# Fitting an antibody to acylphosphatase

Our target is acylphosphatase from Chlorobaculum tepidum: MTEKRVHIIVSGLVQGVGFRMFVLREASARSLSGWTRNLPDGTVEVEAQGDSGRVDELIRQIRIGPSRSSVTSIKVKEIEVDTSCREFRILT

Our starting binder is an antibody Fv: VH: QVQLVQSGAEVKKPGASVKVSCKAFGYTFTNYYMHWVRQAPGQGLEWVGWIRVDYDITKYAQKFQGRVTMTRDTSISTAYMELSRLRSDDTAVYYCARQPLHYSGMRLDVWGQGTMVTVSS VL: DIQMTQSPSSVSASVGDRVTIACRASQDVGDYLNWYQQRPGKAPQLLIYAADKLQSGVPSRFSGSGSGTDFTLTINSLQPEDFATYYCQQIQSITVTFGGGTKLEIK

Predicted starting complex, target first:
């Protein structure tokens, strides 16, 4: 049981293509907590926490993205785990 | 010790600009948002906007669009808020406040002491 | 923007009283709701985050509750130093908003 939390910035054609719903579905399927939102510069921001292996699986899915997206890069940073339990949620 | 230290009080005339600084101490500046919040005399807190320090991404409250610019200089761990075309109802105390990532970061956990900006003719 | 409505706008109470302050969001904010205390002439200080989590160093007489749109701050044994204005704040949206504040006056 090794938990980690990551902060991710996703660049490319990633807004208006169902990306946040994709992230919500993939994170929820892996029982991860956190959130995703659109940023004003056209990127998608994600924080995700849970089992280290499942977080890594989510990162791999984010690099792929939904079929209508085009991910050109991602930035991933491990951050301090959150002691608060929060269900994965799209932030507006 | 984690601390935000803001620049001193400013007195400005209508139509001028003001630039308030907020220097961060005791934490990794580039892993946080910096928010700016103002408070007119006798009034409540009003959010002005935030800057994501490491990515230089900003979001402003709609009423300040076109008049506010938030920047930072990561080499001196300092955030700035510039408000232009000042008018008398911009008279307020302006606070910086950080949003941390290390401690479940959807909160403004450390605030600067505030900078009084007075706009008078 | 998500509007935050606090009630009452002011309240008077005695030391030792239990005080509740309400905050309502115009949209569902989940538990992304924070409470701040501002003593006269001072910067705001975080009290409660995630609707019901105490910030480090905050006395246990403070508590928060609620989720979605309706939230409450409770002070369970009012002390003289609790004379202040209290603000709720949603941070679910990329555009952050505060409630109008509740001024707590102690006799």
């Amino acid at each position: 049981m090794t938990e980690k939390r990551v902060h991710i910035i996703v660049s490319g054609l990633v807004q208006g293509v169902g990306f946040r719903m994709f992230v919500l579905r993939e994170a929820s399927a892996r029982s991860l907590s956190g959130w995703t939102r659109n940023l004003p510069d056209g990127t998608v921001e994600v924080e995700a926490q849970g089992d280290s292996g499942r977080v890594d699986e989510l990162i791999r899915q984010i690099r792929i993205g939904p079929s209508r997206s085009s991910v050109t890069s991602i930035k991933v940073k491990e951050i301090e785990v959150d002691t608060s339990c929060r269900e994965f949620r799209i932030l507006t | 010790q984690v601390q935000l230290v803001q620049s001193g009080a400013e007195v400005k005339k209508p139509g001028a600009s003001v630039k308030v600084s907020c220097k961060a101490f005791g934490y990794t500046f580039t892993n946080y948002y910096m928010h700016w919040v103002r408070q007119a005399p006798g009034q409540g807190l009003e959010w002005v906007g935030w800057i994501r320090v490491d990515y230089d991404i900003t979001k402003y409250a709609q009423k300040f669009q076109g008049r506010v610019t938030m920047t930072r200089d990561t080499s001196i761990s300092t955030a700035y808020m510039e408000l232009s075309r000042l008018r008398s109802d911009d008279t307020a105390v302006y606070y910086c406040a950080r949003q941390p990532l290390h401690y479940s970061g959807m909160r403004l956990d450390v605030w600067g002491q505030g900078t009084m900006v007075t706009v008078s003719s | 923007d998500i509007q935050m409505t606090q009630s009452p706008s002011s309240v008077s109470a005695s030391v030792g009283d239990r005080v509740t302050i309400a905050c309502r969001a115009s949209q569902d904010v989940g538990d992304y709701l924070n409470w701040y205390q501002q003593r006269p002439g001072k910067a705001p200080q975080l009290l409660i985050y995630a609707a019901d989590k105490l910030q480090s160093g905050v006395p246990s007489r403070f508590s928060g509750s609620g989720s979605g749109t309706d939230f409450t701050l409770t002070i369970n044994s009012l002390q003289p130093e609790d004379f202040a204005t209290y603000y709720c704040q949603q941070i679910q949206s990329i555009t952050v908003t505060f409630g109008g504040g509740t001024k707590l006056e102690i006799k």

The site is a face of target strands and nearby loops. Charged residues such as K77, D82, R86 and R89 lie alongside nonpolar ones such as W35, L39, P40 and L91.

We label antibody residues HC for heavy chain and LC for light, numbering each sequentially. Our verdicts on binding are computed from predicted structures, and neither is measured. Each candidate is made from the current lead and compared with it.

## HC CDR2 and its surroundings

We begin with HC R52L/L108A and LC V29I, and computed binding goes up sharply. HC R52 only grazes target H7 and E45; the leucine also brushes target I9 and L39, a partly nonpolar patch that may suit it better. HC 108 has no steady contact either way, and LC 29 loses a faint one with target R89.

Elsewhere, a few contacts go, while HC T30 gains a backbone hydrogen bond and HC D54 a salt bridge, both to target K77. We cannot divide the credit, and all three mutations enter the current lead.

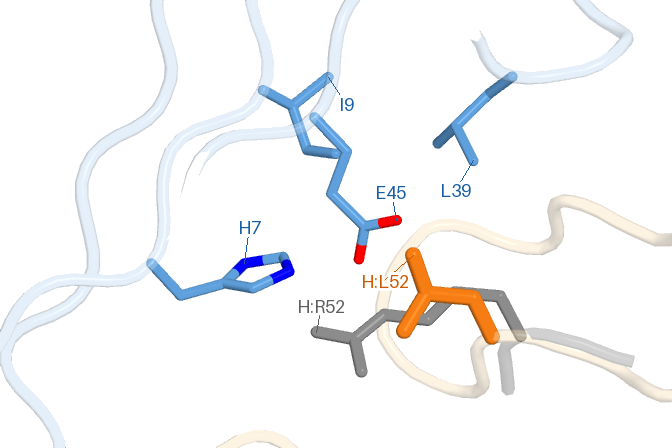
HC R52L, old side chain gray and new orange, with target H7, I9, L39 and E45 in blue. Each close-up shows one of several predicted models, with close polar atoms joined by dashes; only those that persist from model to model count as bonds in the text.

Next come HC I57Y and LC Y32I/I94F, which rank far worse. In the lead, HC I57 rests against target L39 and D41, LC Y32 against target R86, R89 and L91, and LC I94 against target R37, P40 and T92. The new rings might crowd their sites, but this candidate cannot be placed reliably, so we discard it without knowing.

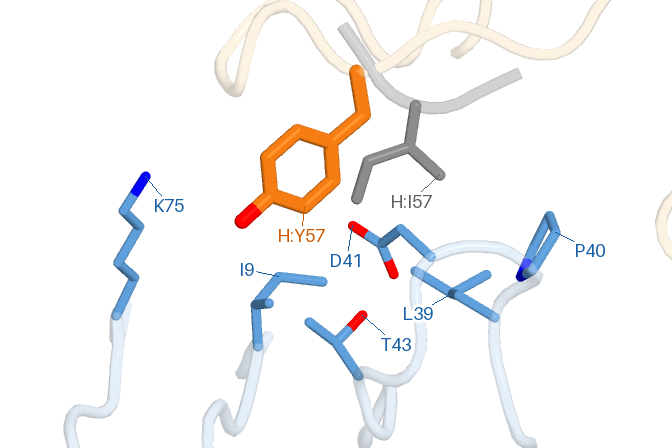
HC I57Y with target I9, L39, P40 and D41.

## The CDR3 loops and their neighbours

HC M106F with LC I94L is expected to help slightly. Where the methionine only skims the surface, the phenylalanine settles against target W35 and L91, plausible partners for a ring. LC L94 keeps the packing with target R37 and P40 but loses a backbone hydrogen bond to target T92. We carry both forward.

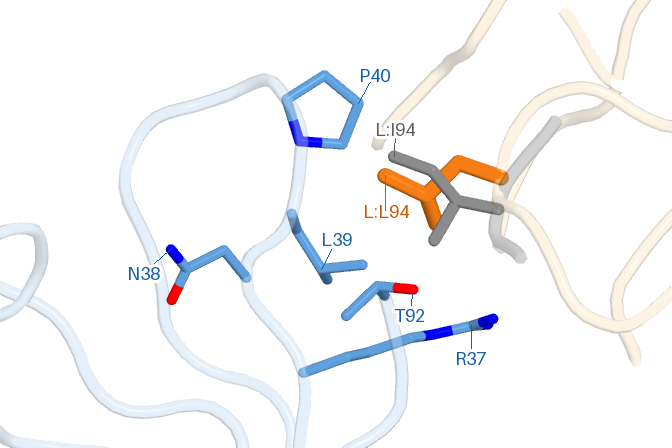
LC I94L with target R37, P40 and T92.

With LC Q92T/S93Y, computed binding goes down. The tyrosine gains packing with target L91 and T92 and a backbone hydrogen bond to target R37, while LC 92 loses its faint contact. Meanwhile HC F106 leaves target W35 and L91, and HC S104 loses a hydrogen bond to target D82. Those losses may outweigh the gains.

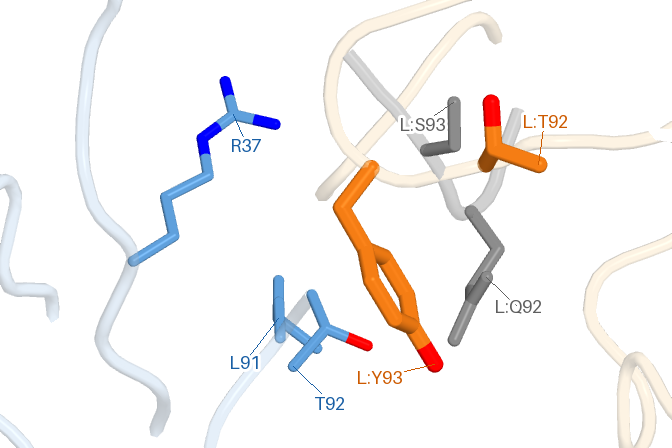
LC Q92T/S93Y with target R37, L91 and T92.

Now take HC L101H with LC D31E/L94M: it ranks worse. Histidine meets target H7 just as leucine does. The longer acid at LC 31 moves its salt bridge from target R86 to R89, and the methionine trades target R37 for T92. Hydrogen bonds come and go elsewhere, so the contacts offer no clear explanation.

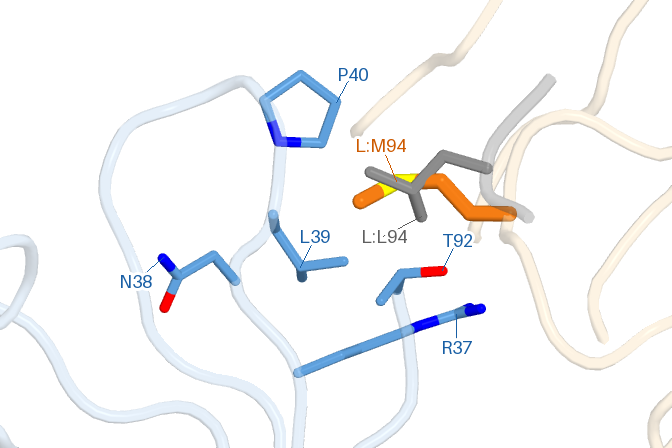
LC L94M with target R37, P40 and T92.

HC I57R/F106V is expected to hurt badly. It puts a charge where isoleucine lies against target L39 and D41, and removes the ring meeting target W35 and L91. Either could spoil nonpolar packing, but the modelled complex is too uncertain to tell.

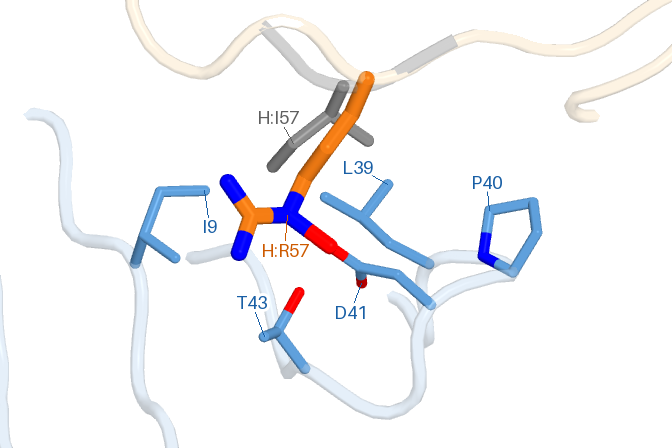
HC I57R with target L39, P40 and D41.

The candidate carrying HC L101P/S104G and LC Y32F ranks worse. Proline shifts the packing at HC 101 from target H7 to I79, while the LC 32 ring stays on target L91. Glycine keeps the backbone hydrogen bond to target D82 but loses the side-chain one. Proline and glycine also alter loop flexibility, which may contribute. Our lead stands.

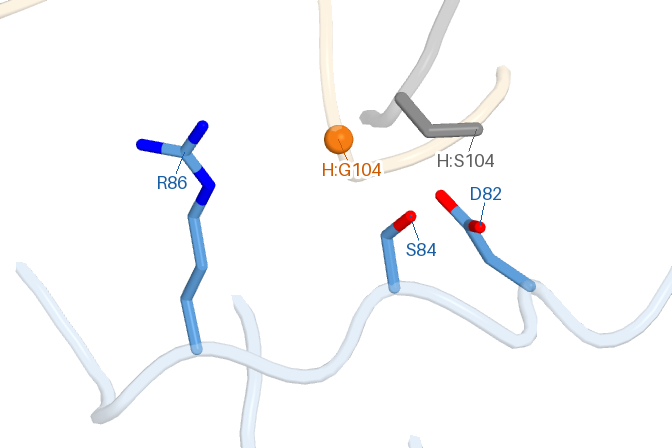
HC S104G with target D82, S84 and R86.

## The target's C-terminal tail and adjoining face

Computed binding goes up with HC R107G and LC Q92E. The glutamine merely brushes target T92; the glutamate hydrogen-bonds to its backbone and side chain, lies against target R89 and L91, and forms a salt bridge with that arginine. LC D28 engages target R89 too, although HC F106 loses its packing.

Charge pairing is an attractive explanation, but HC 107, with no steady contact before or after, could act through loop shape. Both mutations join the current lead.

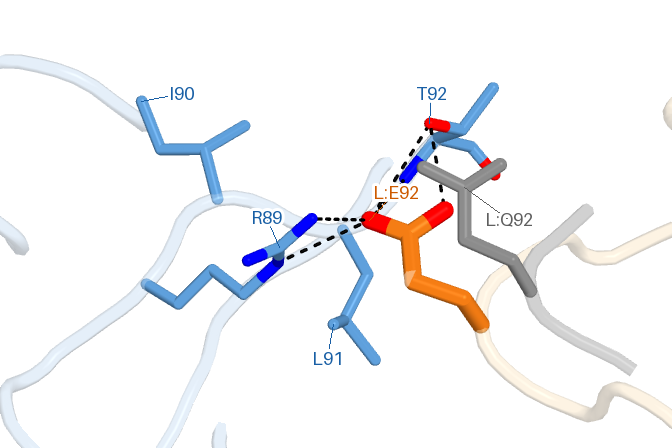
LC Q92E with target R89, I90, L91 and T92.

HC L52R/H102Y ranks far worse. It returns arginine to the patch around target I9 and L39, and enlarges a histidine that sits against target R5 and D82. The result fits a preference for leucine at HC 52, but without a trustworthy placement we cannot blame either mutation.

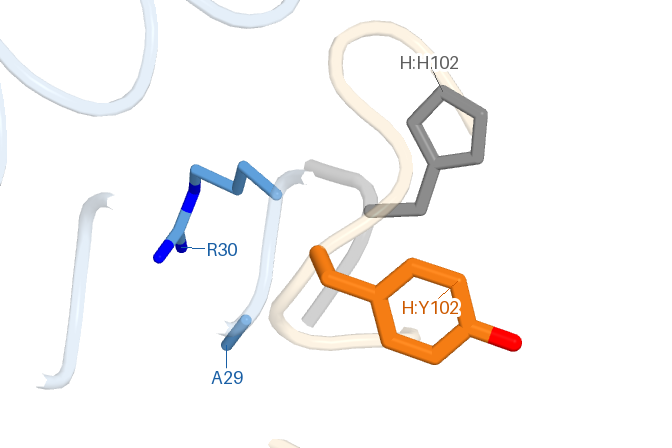
HC H102Y with target A29 and R30, the old binder overlaid on the new pose.

LC E92T/S93H is expected to hurt. The histidine adds a hydrogen bond to target T92, which the serine only leans on. The short, neutral threonine, however, gives up the glutamate's bonds, and LC D28 also releases target R89. Losing both salt bridges is a plausible cost.

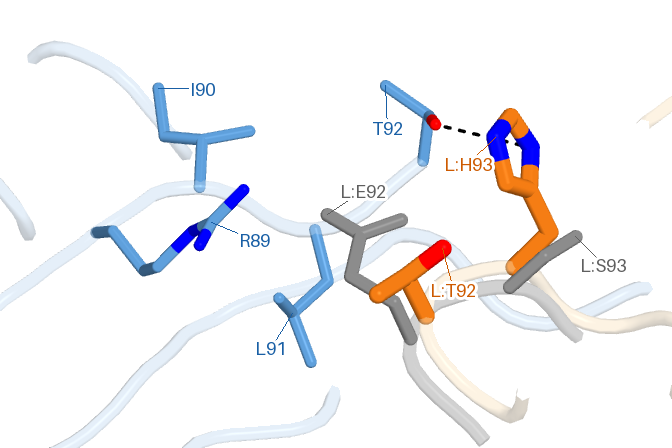
LC E92T/S93H with target R89, L91 and T92.

For LC D28E/K53E, computed binding goes down. The longer acid at LC 28 keeps the same bonds to target R89, and LC 53 still only grazes target S84. LC S93 loses its packing while HC CDR3 gains hydrogen bonds, so the contacts leave this drop unexplained.

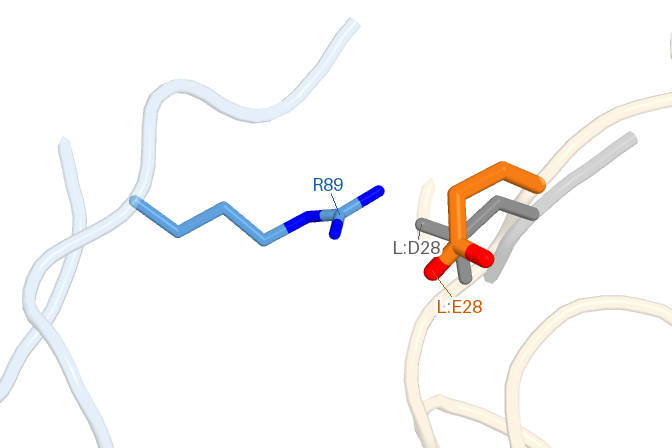
LC D28E with target R89.

## The HC loops and the LC rim

HC D54Q/T58W with LC K53T is expected to hurt greatly. Neutral glutamine cannot keep the aspartate's salt bridge to target K77, and tryptophan adds bulk where threonine just reaches target P40. LC K53 has only its faint contact to lose. With no dependable model of the new complex, the cause stays open.

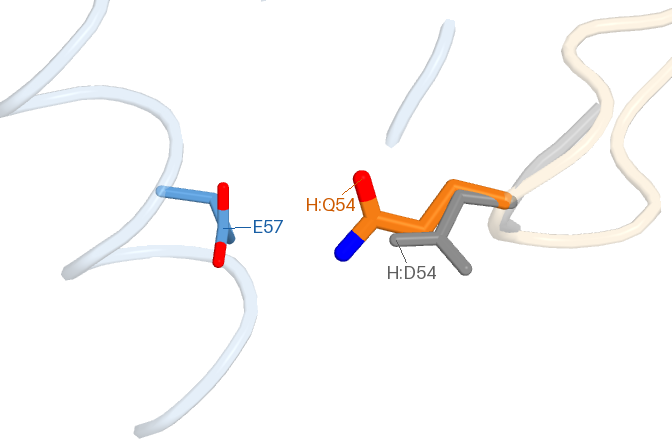
HC D54Q with target E57, the old binder overlaid on the new pose.

HC H102N with LC E92T/S93Q ranks about level, so we keep our lead. Both salt bridges to target R89 disappear again, and LC 93 loosens its hold on target T92. The asparagine, though, retains the histidine's packing and adds hydrogen bonds to target R5 and the backbone of target E80. Gains on one chain may offset losses on the other.

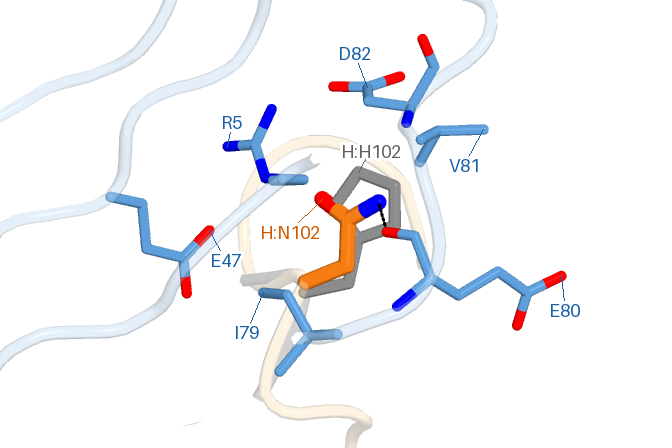
HC H102N with target R5, E80 and D82.

HC Y103G with LC K53R leaves computed binding essentially unchanged, and is not adopted. Glycine gives up the tyrosine's packing with target W35, R37 and L91 and its backbone hydrogen bond to target E47, while LC 53 remains peripheral. New contacts from HC H102 to target E80 and HC F106 to target D82 may compensate. Notice that a well-connected residue can prove replaceable.

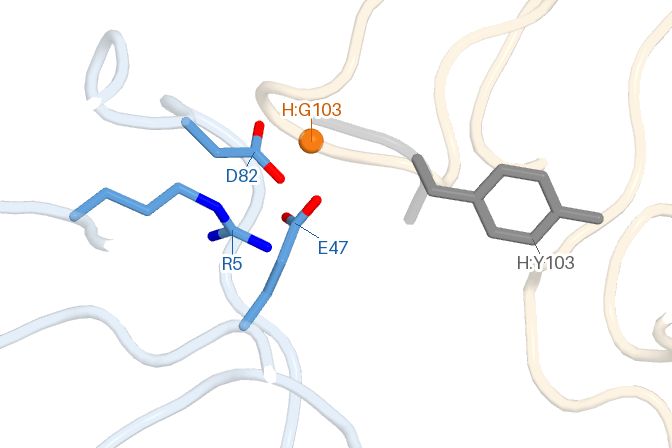
HC Y103G with target R5, E47 and D82, the old binder overlaid on the new pose.

LC Y32I/E92L ranks worse. At LC 32, packing moves from target L91 to R89. The leucine still touches target T92, but its hydrocarbon side chain cannot make the glutamate's polar bonds, and LC D28 lets go of target R89. Packing alone seems a poor substitute here.

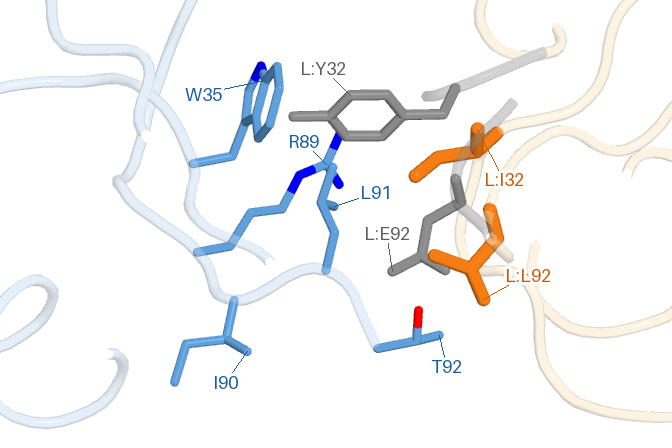
LC Y32I/E92L with target W35, R89, L91 and T92.

## The whole interface

Our best design carries HC R52L/M106F/R107G/L108A and LC V29I/Q92E/I94L. It ranks far better than the start, and its interface is predicted with confidence.

Here is its sequence: VH: QVQLVQSGAEVKKPGASVKVSCKAFGYTFTNYYMHWVRQAPGQGLEWVGWILVDYDITKYAQKFQGRVTMTRDTSISTAYMELSRLRSDDTAVYYCARQPLHYSGFGADVWGQGTMVTVSS VL: DIQMTQSPSSVSASVGDRVTIACRASQDIGDYLNWYQQRPGKAPQLLIYAADKLQSGVPSRFSGSGSGTDFTLTINSLQPEDFATYYCQQIESLTVTFGGGTKLEIK

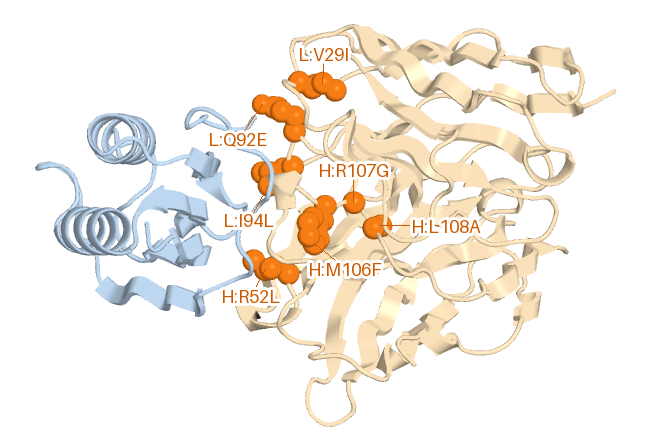
The final complex, target pale blue and binder pale orange, with side chains that differ from the start as orange spheres.

So what does this target want? Because the mutations come in groups, our lessons about single positions are inferences.

The predictions favor acids facing the target's basic residues: LC D28 and E92 at target R89, LC D31 at target R86, and HC D54 at target K77. They favor aliphatic side chains at HC 52, HC 57 and LC 94, around target I9 and the stretch from R37 to D41, and a ring at LC 32 against target L91. Hydrogen-bonding side chains complete the interface, with HC Y33 at target R37 and E45, and HC 102 and 104 near target R5 and D82.

The predictions disfavor combinations that put arginine or a large ring at HC 57, restore arginine at HC 52, neutralize HC D54 or lengthen the LC CDR1 aspartates. They also weigh against giving up LC E92, unless the loss is made good elsewhere.